The starting design was an 86-residue minibinder against a DUF4142 domain-containing protein from Sphingobacterium, with its first and third helices lying against a helical face of the target. Every structure and binding outcome here comes from computation rather than experiment.

Target sequence: MKNTIIACFTFFILLLSCTDEQEIAYNEKVSSEFYSNKMRFEQVKEQLASGYFDNSGESKILKDVKNLEGKSELAVASGKDINSLLISETAKPYHTQLLLYLDKIQLYYALTGEYISNTDTAARSQLLDRVHKVGKDVEDLQNKCLESQILFLNKAGIQQEPLQAK

Starting binder: MSLFWRVEDLFEEVMEYTDYPDSNNLSIEEKEEAIKKYKKFLEEAKALKKEVSPKDDLLVEVVNFLIWLSKHKIEKYEKEIEEEKS

Backbone model:
């Protein structure tokens, strides 16, 4: 009787250890995808604000559009990669916010590419307004992702230095 | 080279290395080499953290994540080597 109870507790302790390892592995992969995409977004946002895309010749336009398509493809790949992970109930709110963020980033890159490649002045002005609006939506989702990440880390007991949502 | 690019370069190097050794086939020697590599990443991330403004939320977040990841990997491999030798 006592030996059976001890064996059950030992087995339960091993299951808890595996669960902790799953949350740590989830954080490793998902945080890497989040920060990769956040750095790329901030880079494109800075390029747009600084005039990097202005006064472009045809060759540069093609290169810049191709680079934005590449960044969009990386955001799609990030979504697929995190969706292939085993997702705990603790991770679900964070996971959901990340997917919304990755979708919005893809739209931002697509609209920026349309803006860069369009030669009609009125169309460019309209596209730029949409790019700026979607950019603000991306920033709002970044904050929601950070809030969700903080809650996930706390519930998972992961000792990463605290982040603060704005 | 700007601080942003230096942080991004380290981030990409750490992630590329981390993805590469996700095999279950690491020997004790390979784990010892991984520990050396992550100790180097940890020191580089700590050095960059000293240069990052506390007001630069993105770079603070990234360097803190790199520090956490490097420490975690060192502890993981040290524990695995200890268990394989017992």
């Amino acid at each position: 009787m006592k030996n059976t109870i001890i064996a059950c507790f030992t087995f339960f302790i091993l299951l808890l250890s595996c669960t902790d390892e799953q949350e740590i592995a989830y954080n490793e992969k998902v945080s890497s995808e989040f920060y990769s995409n956040k750095m790329r977004f901030e880079q494109v946002k800075e390029q747009l604000a600084s005039g990097y895309f202005d006064n472009s010749g045809e060759s540069k336009i093609l290169k810049d559009v191709k680079n934005l398509e590449g960044k969009s493809e990386l955001a799609v790949a990030s979504g697929k990669d995190i969706n292939s992970l085993l997702i705990s109930e603790t991770a679900k709110p964070y996971h959901t916010q990340l997917l919304l963020y990755l979708d919005k980033i893809q739209l931002y890159y697509a609209l920026t590419g349309e803006y860069i490649s369009n030669t009609d002045t009125a169309a460019r002005s309209q596209l730029l307004d949409r790019v700026h609006k979607v950019g603000k939506d991306v920033e709002d989702l970044q904050n929601k992702c950070l809030e969700s990440q903080i809650l996930f880390l706390n519930k998972a007991g992961i000792q990463q230095e605290p982040l603060q949502a704005k | 080279m700007s601080l942003f690019w230096r942080v991004e370069d380290l981030f990409e190097e750490v992630m590329e290395y981390t993805d590469y050794p996700d095999s279950n086939n690491l020997s004790i020697e390979e784990k010892e080499e991984a520990i050396k590599k992550y100790k180097k990443f940890l020191e580089e991330a700590k050095a960059l953290k000293k240069e990052v403004s506390p007001k630069d939320d993105l770079l603070v977040e990234v360097v803190n994540f790199l520090i956490w990841l490097s420490k975690h990997k060192i502890e993981k491999y040290e524990k695995e080597i200890e268990e394989e030798k017992s």

Binder Phe4, Glu8, Phe11, Leu58 and Val62 surrounded target Met39. Further along, binder Phe65 and Trp68 covered the surface around target Glu28 and Gln160, while salt bridges reached target Glu28, Lys38, Glu161 and Lys166. Each candidate was made from, and compared with, the best design so far, which I'll call the baseline.

The first candidate changed leucine 58 to glutamine in binder helix 3, where the leucine rested against target Lys38, Met39 and Glu42. Here the mutation sharply lowered predicted binding. Gln58 only grazed Lys38, probably because a polar amide is a poor partner for methionine and the hydrocarbon stems of the charged residues beside it.

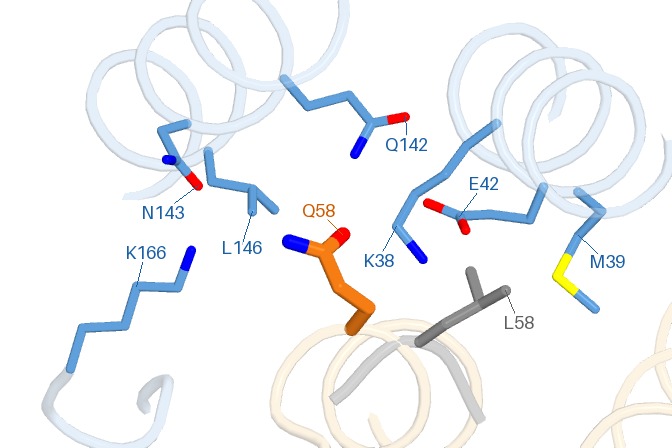
Leucine 58 to glutamine, with the old side chain gray, the new one orange, and target residues including Lys38, Met39 and Glu42 blue. The close-ups each come from a single predicted structure, whose polar contacts are dashed; the text goes by what most predictions agree on, which may be fewer bonds.

Next came phenylalanine 4 to arginine, leucine 58 to alanine, phenylalanine 65 to methionine and histidine 72 to phenylalanine. The first two had touched target Met39, Phe65 had spanned target Glu28 to Tyr35, and His72 had met target Ile24. Upon these mutations, the complex was predicted to form far less readily. No reliable pose emerged. Lost hydrophobic packing is a plausible cause, though no one mutation can be blamed.

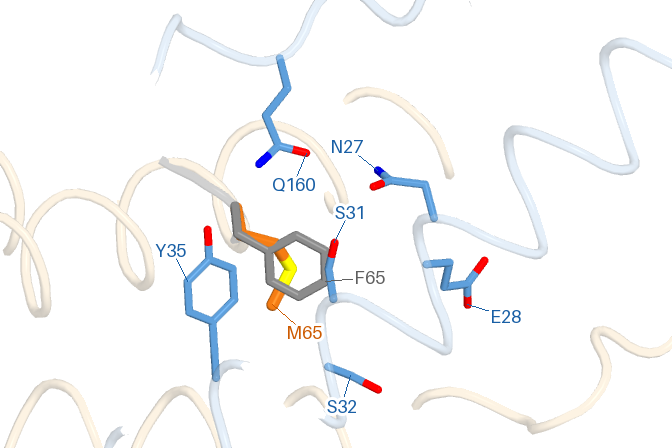
Phenylalanine 65 to methionine, overlaid on the earlier pose near target Glu28, Ser32 and Tyr35.

A helix 1 candidate combined phenylalanine 4 to alanine, glutamate 8 to aspartate, phenylalanine 11 to lysine and glutamate 12 to aspartate. The first three had contacted target Met39, with Phe11 also covering Ser32, Tyr35 and Ser36, while Glu12 had no steady partner. With these in place, predicted binding fell steeply, and the binder could not be placed with confidence. Removing two aromatic rings probably stripped away much of the cover over Met39.

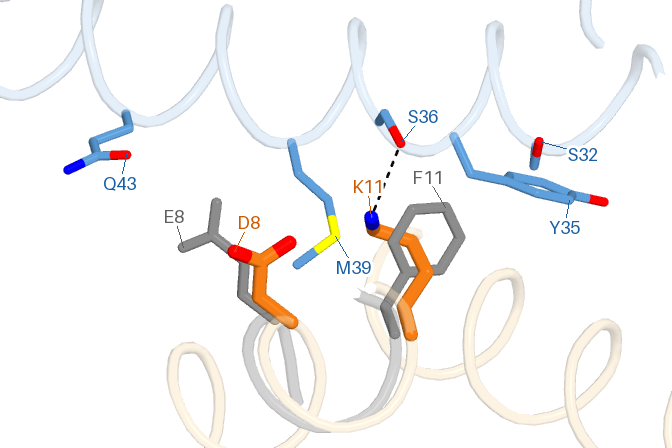
Phenylalanine 11 to lysine and glutamate 8 to aspartate, with target Tyr35, Ser36, Met39 and Gln43.

Glutamate 61 to alanine changed a helix 3 residue that lay against target Tyr35, Leu146 and Leu163 and formed a salt bridge with Lys38. As a result, predicted affinity decreased. Ala61 kept only Tyr35, and binder Leu58 lost its contacts with target Met39 and Glu42. A methyl group was apparently too little to fill this spot and support the neighboring packing.

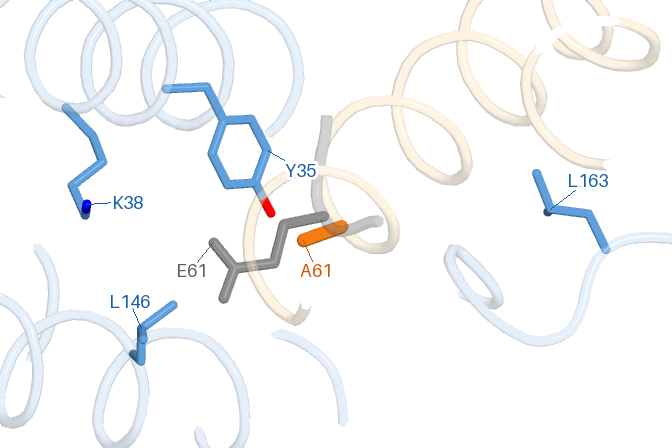
Glutamate 61 to alanine, beside target Tyr35, Lys38, Leu146 and Leu163.

Another candidate carried glutamate 8 to leucine, glutamate 61 to valine, phenylalanine 65 to lysine and lysine 73 to arginine. Their original target partners included Met39, Lys38, Tyr35 and Glu28, respectively. Here the mutations greatly lowered computed binding and left no trustworthy pose. Putting a charge where the Phe65 ring had sat may have been costly, but its effect cannot be separated from the others.

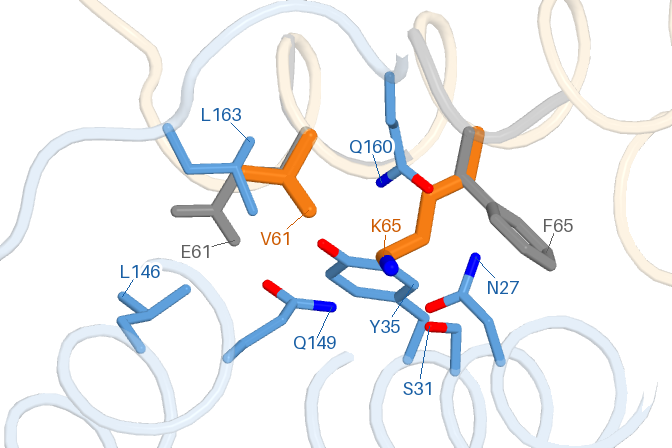
Phenylalanine 65 to lysine and glutamate 61 to valine, overlaid on the earlier pose near target Ser31, Tyr35 and Leu146.

Aspartate 57 to serine altered a helix 3 residue that formed a salt bridge with target Lys166. Upon this mutation, the modelled complex formed about as readily, and the baseline was kept. Ser57 gave up the bridge and just brushed target Leu163. An ion pair with the last residue of the target chain, probably mobile and well solvated, seems to have been worth little.

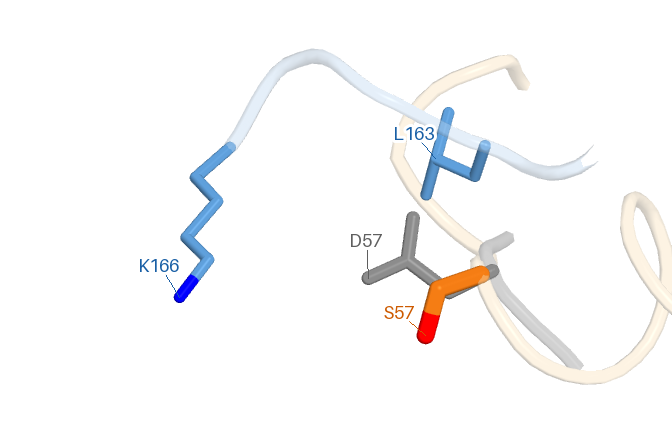
Aspartate 57 to serine, with target Leu163 and Lys166.

Methionine 15 to threonine followed, at a helix 1 position resting on target Ser32. With threonine in place, predicted binding rose, and this became the baseline. Thr15 made only faint contact with Ser32, and the bridge from binder Asp57 to target Lys166 dropped out, so the contacts don't explain the gain. A small polar residue may simply have suited the neighboring serine better.

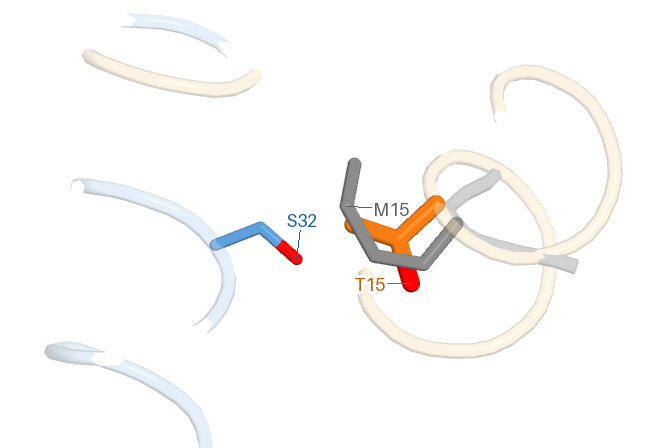
Methionine 15 to threonine, next to target Ser32.

The next candidate combined glutamate 8 to phenylalanine, phenylalanine 11 to histidine, aspartate 22 to asparagine and asparagine 24 to glutamine. Glu8 had touched target Met39 and hydrogen-bonded to Gln43, Phe11 had covered target Ser32, Tyr35, Ser36 and Met39, and the other two sat in a binder loop without steady contacts. As a result of these mutations, predicted affinity increased, and all four were carried forward.

Phe8 lay against target Met39 and Arg40, His11 kept the old ring's partners, and the loop stayed uninvolved. Binder Glu12 gained a hydrogen bond to target Ser36 and a salt bridge with Arg40, while Thr15 settled onto Ser32. Helix 1 was probably better seated overall, although the credit belongs to the set.

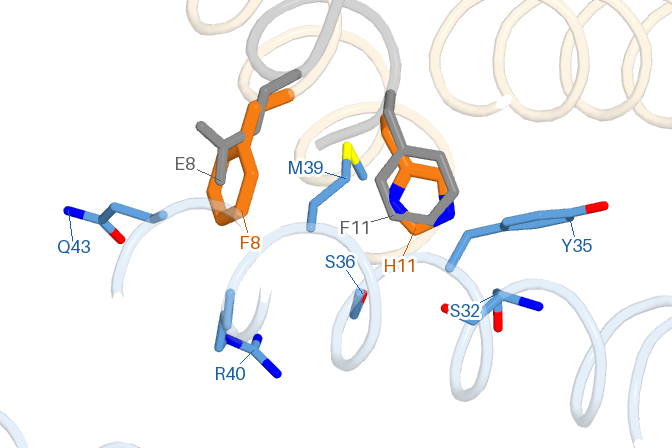
Phenylalanine 11 to histidine and glutamate 8 to phenylalanine, with target Tyr35, Ser36, Met39 and Arg40.

Then came lysine 49 to asparagine, glutamate 61 to histidine, leucine 69 to glutamate and lysine 76 to serine. Lys49 in helix 2 had grazed target Glu161, Glu61 had paired with target Lys38, Leu69 had leaned on target Glu28, and Lys76 had no steady contact. With these in place, modelled binding fell heavily. His61 still touched target Tyr35 and Leu146 but made no salt bridge, Glu69 sat close to the like-charged Glu28, and binder Leu58 slipped off Met39. These changes likely outweighed the new contacts, such as a bridge from binder Lys71 to target Glu161.

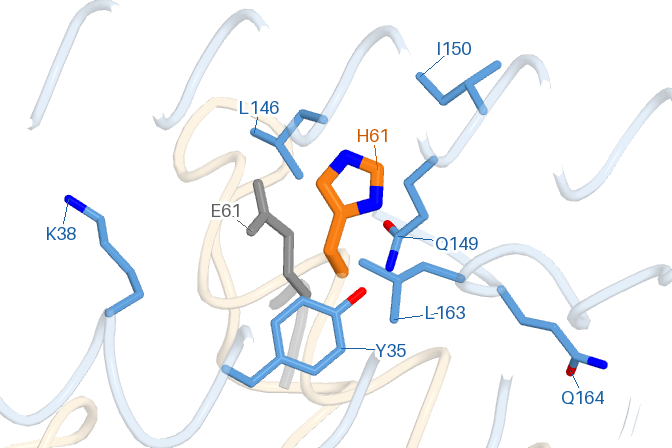
Glutamate 61 to histidine, near target Tyr35, Lys38 and Leu146.

Glutamate 12 to arginine was tried with aspartate 57 to serine, asparagine 64 to glutamate and leucine 69 to glutamate. In this baseline, Glu12 engaged target Ser36 and Arg40, Asp57 again paired with target Lys166, and Asn64 and Leu69 touched target Glu161 and Glu28, respectively. As a result of the mutations, predicted affinity decreased sharply, with no dependable pose. Repulsion is a reasonable guess, since in the old arrangement positions 12, 64 and 69 would each have faced a like charge.

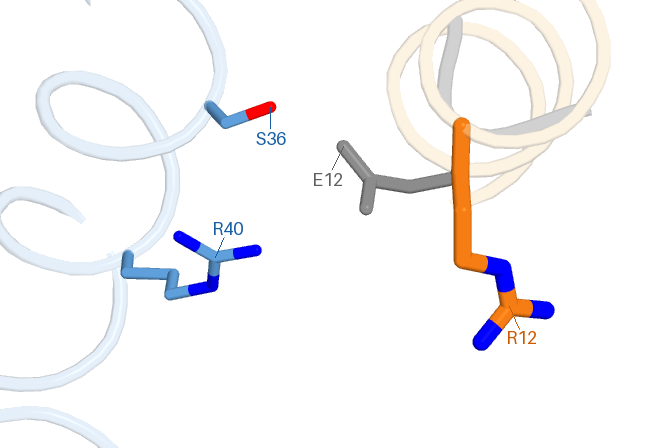
Glutamate 12 to arginine, overlaid on the earlier pose beside target Ser36 and Arg40.

Phenylalanine 65 to asparagine was tested alone, replacing the helix 3 ring that lay across target Glu28, Ser31, Ser32 and Tyr35. Here the mutation lowered predicted binding drastically, and the binder's position became uncertain. A short polar amide presumably could not replace the ring's broad contact. This also fitted the two earlier combinations that removed Phe65.

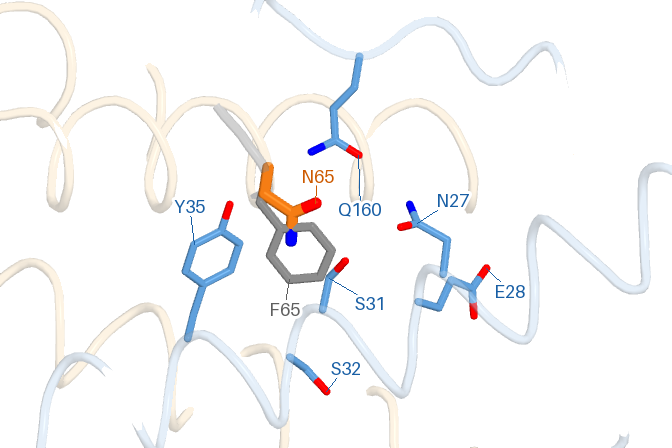
Phenylalanine 65 to asparagine, overlaid on the earlier pose near target Glu28, Ser31, Ser32 and Tyr35.

Aspartate 19 to lysine reversed the charge of a helix 1 residue that had no steady target contact. Upon this mutation, the complex was expected to form about as readily, so Asp19 stayed. Lys19 came near target Lys29, but two flexible lysines at the edge of an interface can probably keep their charges solvated at little cost.

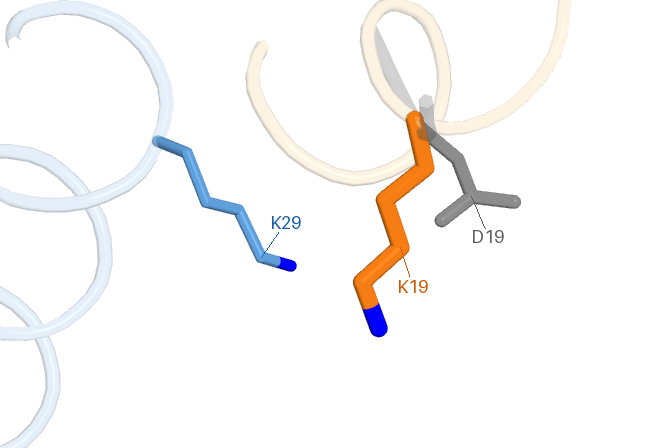
Aspartate 19 to lysine, with target Lys29.

Lysine 31 to arginine changed a binder helix 2 residue that also lacked a target partner. With arginine in place, computed binding stayed level, and the mutation was not kept. Arg31 made no steady contact either, as one might expect of a conservative swap away from the interface. Binder Tyr20 picked up a contact with target Lys29, to no evident benefit.

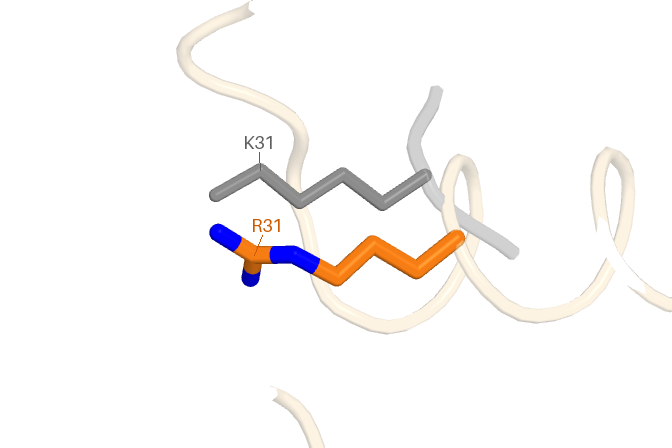
Lysine 31 to arginine, with no target residue near enough to draw.

Another set comprised phenylalanine 8 to tryptophan, leucine 58 to tyrosine, glutamate 61 to arginine and lysine 76 to tryptophan. Phe8 and Leu58 had flanked target Met39, Glu61 had paired with target Lys38, and Lys76 had no steady partner. As a result of these mutations, predicted affinity decreased greatly. The binder took a different pose, with Trp8 on target Lys133 and Val134, Tyr58 on target Leu107, Ala110 and Leu111, Arg61 bridging to target Glu73, and Trp76 on target Lys92. The added bulk and reversed charge probably no longer suited the original site.

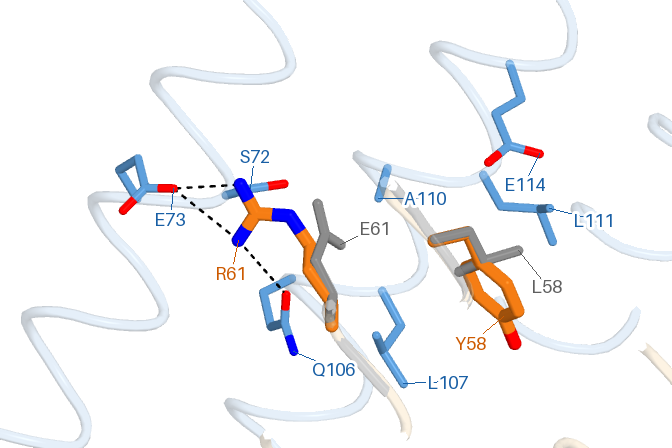
Glutamate 61 to arginine and leucine 58 to tyrosine, with the old binder overlaid on the new pose near target Glu73, Gln106 and Leu107.

Histidine 72 to threonine changed a helix 3 residue that touched target Ile24 and hydrogen-bonded to Glu28. Here the mutation raised predicted binding, and it joined the baseline. Thr72 only skimmed those two residues, so the contacts offer no clear explanation. The histidine's hydrogen bond was evidently dispensable.

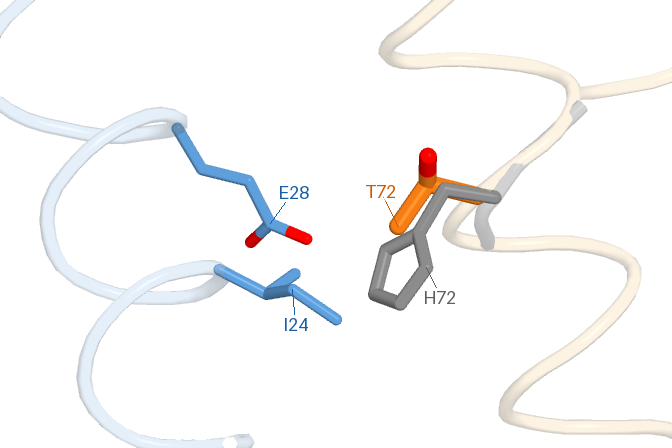
Histidine 72 to threonine, beside target Ile24 and Glu28.

Leucine 58 to tyrosine was then tried by itself, the leucine still sitting against target Lys38, Met39 and Glu42. Upon this mutation, the modelled complex formed much less readily. Tyr58 kept only a glancing contact with Lys38, suggesting that the long, rigid side chain could not settle where leucine had.

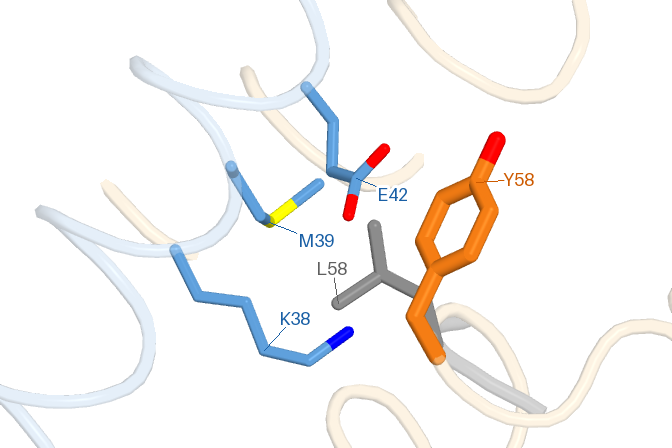
Leucine 58 to tyrosine, with target Lys38, Met39 and Glu42.

Leucine 58 to phenylalanine placed a ring without the hydroxyl at the same site. With phenylalanine in place, predicted binding fell steeply. Phe58 did contact target Tyr35, Lys38 and Met39, and binder Phe4 reached target Glu42. However, binder Phe8 lost target Arg40, Val62 lost Met39, and Glu61 lost its bridge to Lys38. Taken with glutamine and tyrosine, this suggested that the site needed leucine's shape as well as its hydrophobicity.

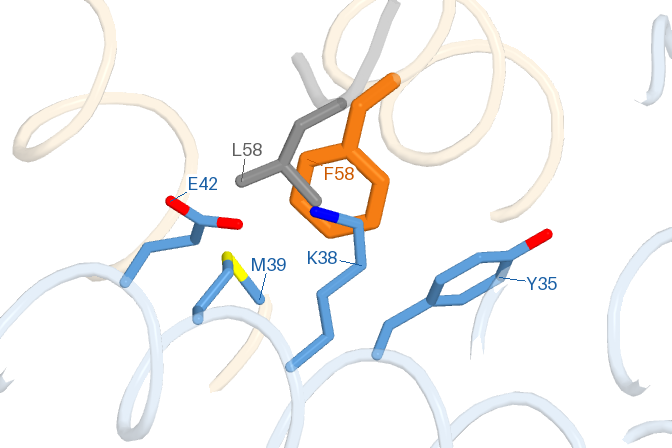
Leucine 58 to phenylalanine, with target Tyr35, Lys38, Met39 and Glu42.

Glutamate 61 to aspartate shortened a side chain that now touched target Tyr35 and Leu163 and paired with Lys38. As a result, the acid was smaller but predicted affinity held, and the baseline kept Glu61. Asp61 retained both packing contacts without the salt bridge. The earlier loss with alanine therefore probably reflected reduced packing or the missing negative charge more than that particular ion pair.

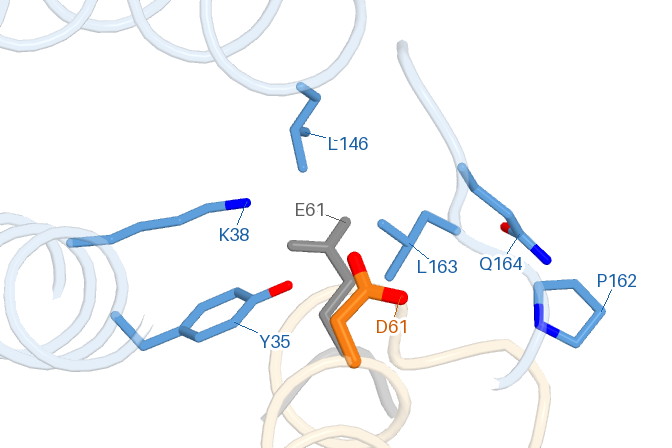
Glutamate 61 to aspartate, near target Tyr35, Lys38 and Leu163.

The best design overall was the baseline established by histidine 72 to threonine. It also carried methionine 15 to threonine, glutamate 8 to phenylalanine, phenylalanine 11 to histidine, aspartate 22 to asparagine and asparagine 24 to glutamine. It was predicted to bind far better than the start, with a confidently modelled interface.

Final binder: MSLFWRVFDLHEEVTEYTDYPNSQNLSIEEKEEAIKKYKKFLEEAKALKKEVSPKDDLLVEVVNFLIWLSKTKIEKYEKEIEEEKS

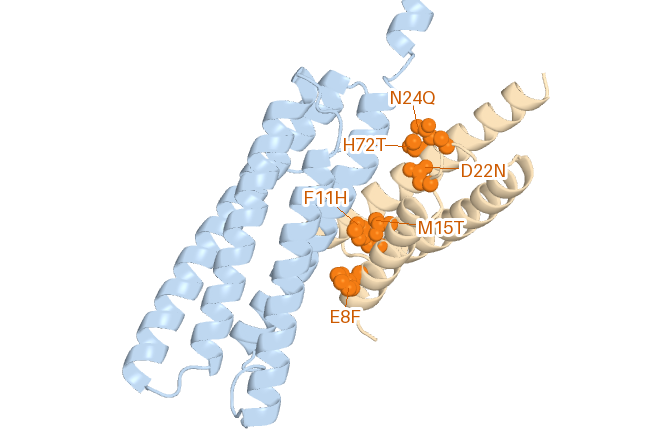
The final complex, with the target pale blue, the binder pale orange, and side chains that differ from the start as orange spheres.

For this target, the predictions favor a binder that covers Tyr35 and Met39 with well-fitted, mostly nonpolar side chains. The clearest preferences are leucine at binder position 58, the phenylalanine ring at 65, and an acid of either length at 61. On helix 1 they favor Phe8 and His11 as part of a set, with Glu12 facing target Ser36 and Arg40. Threonine is preferred over the larger starting residues at 15 and 72. Binder Val62 and Trp68 also sit in the interface but were never varied, while positions 19, 31 and 57 tolerated the swaps tried.

The predictions argue against glutamine or an aromatic ring at 58, a small polar residue at 65, and trimming 61 to alanine. Less certainly, because these came only in combinations, they disfavor positive charges facing target Lys38 or Arg40 and acids facing target Glu28 or Glu161.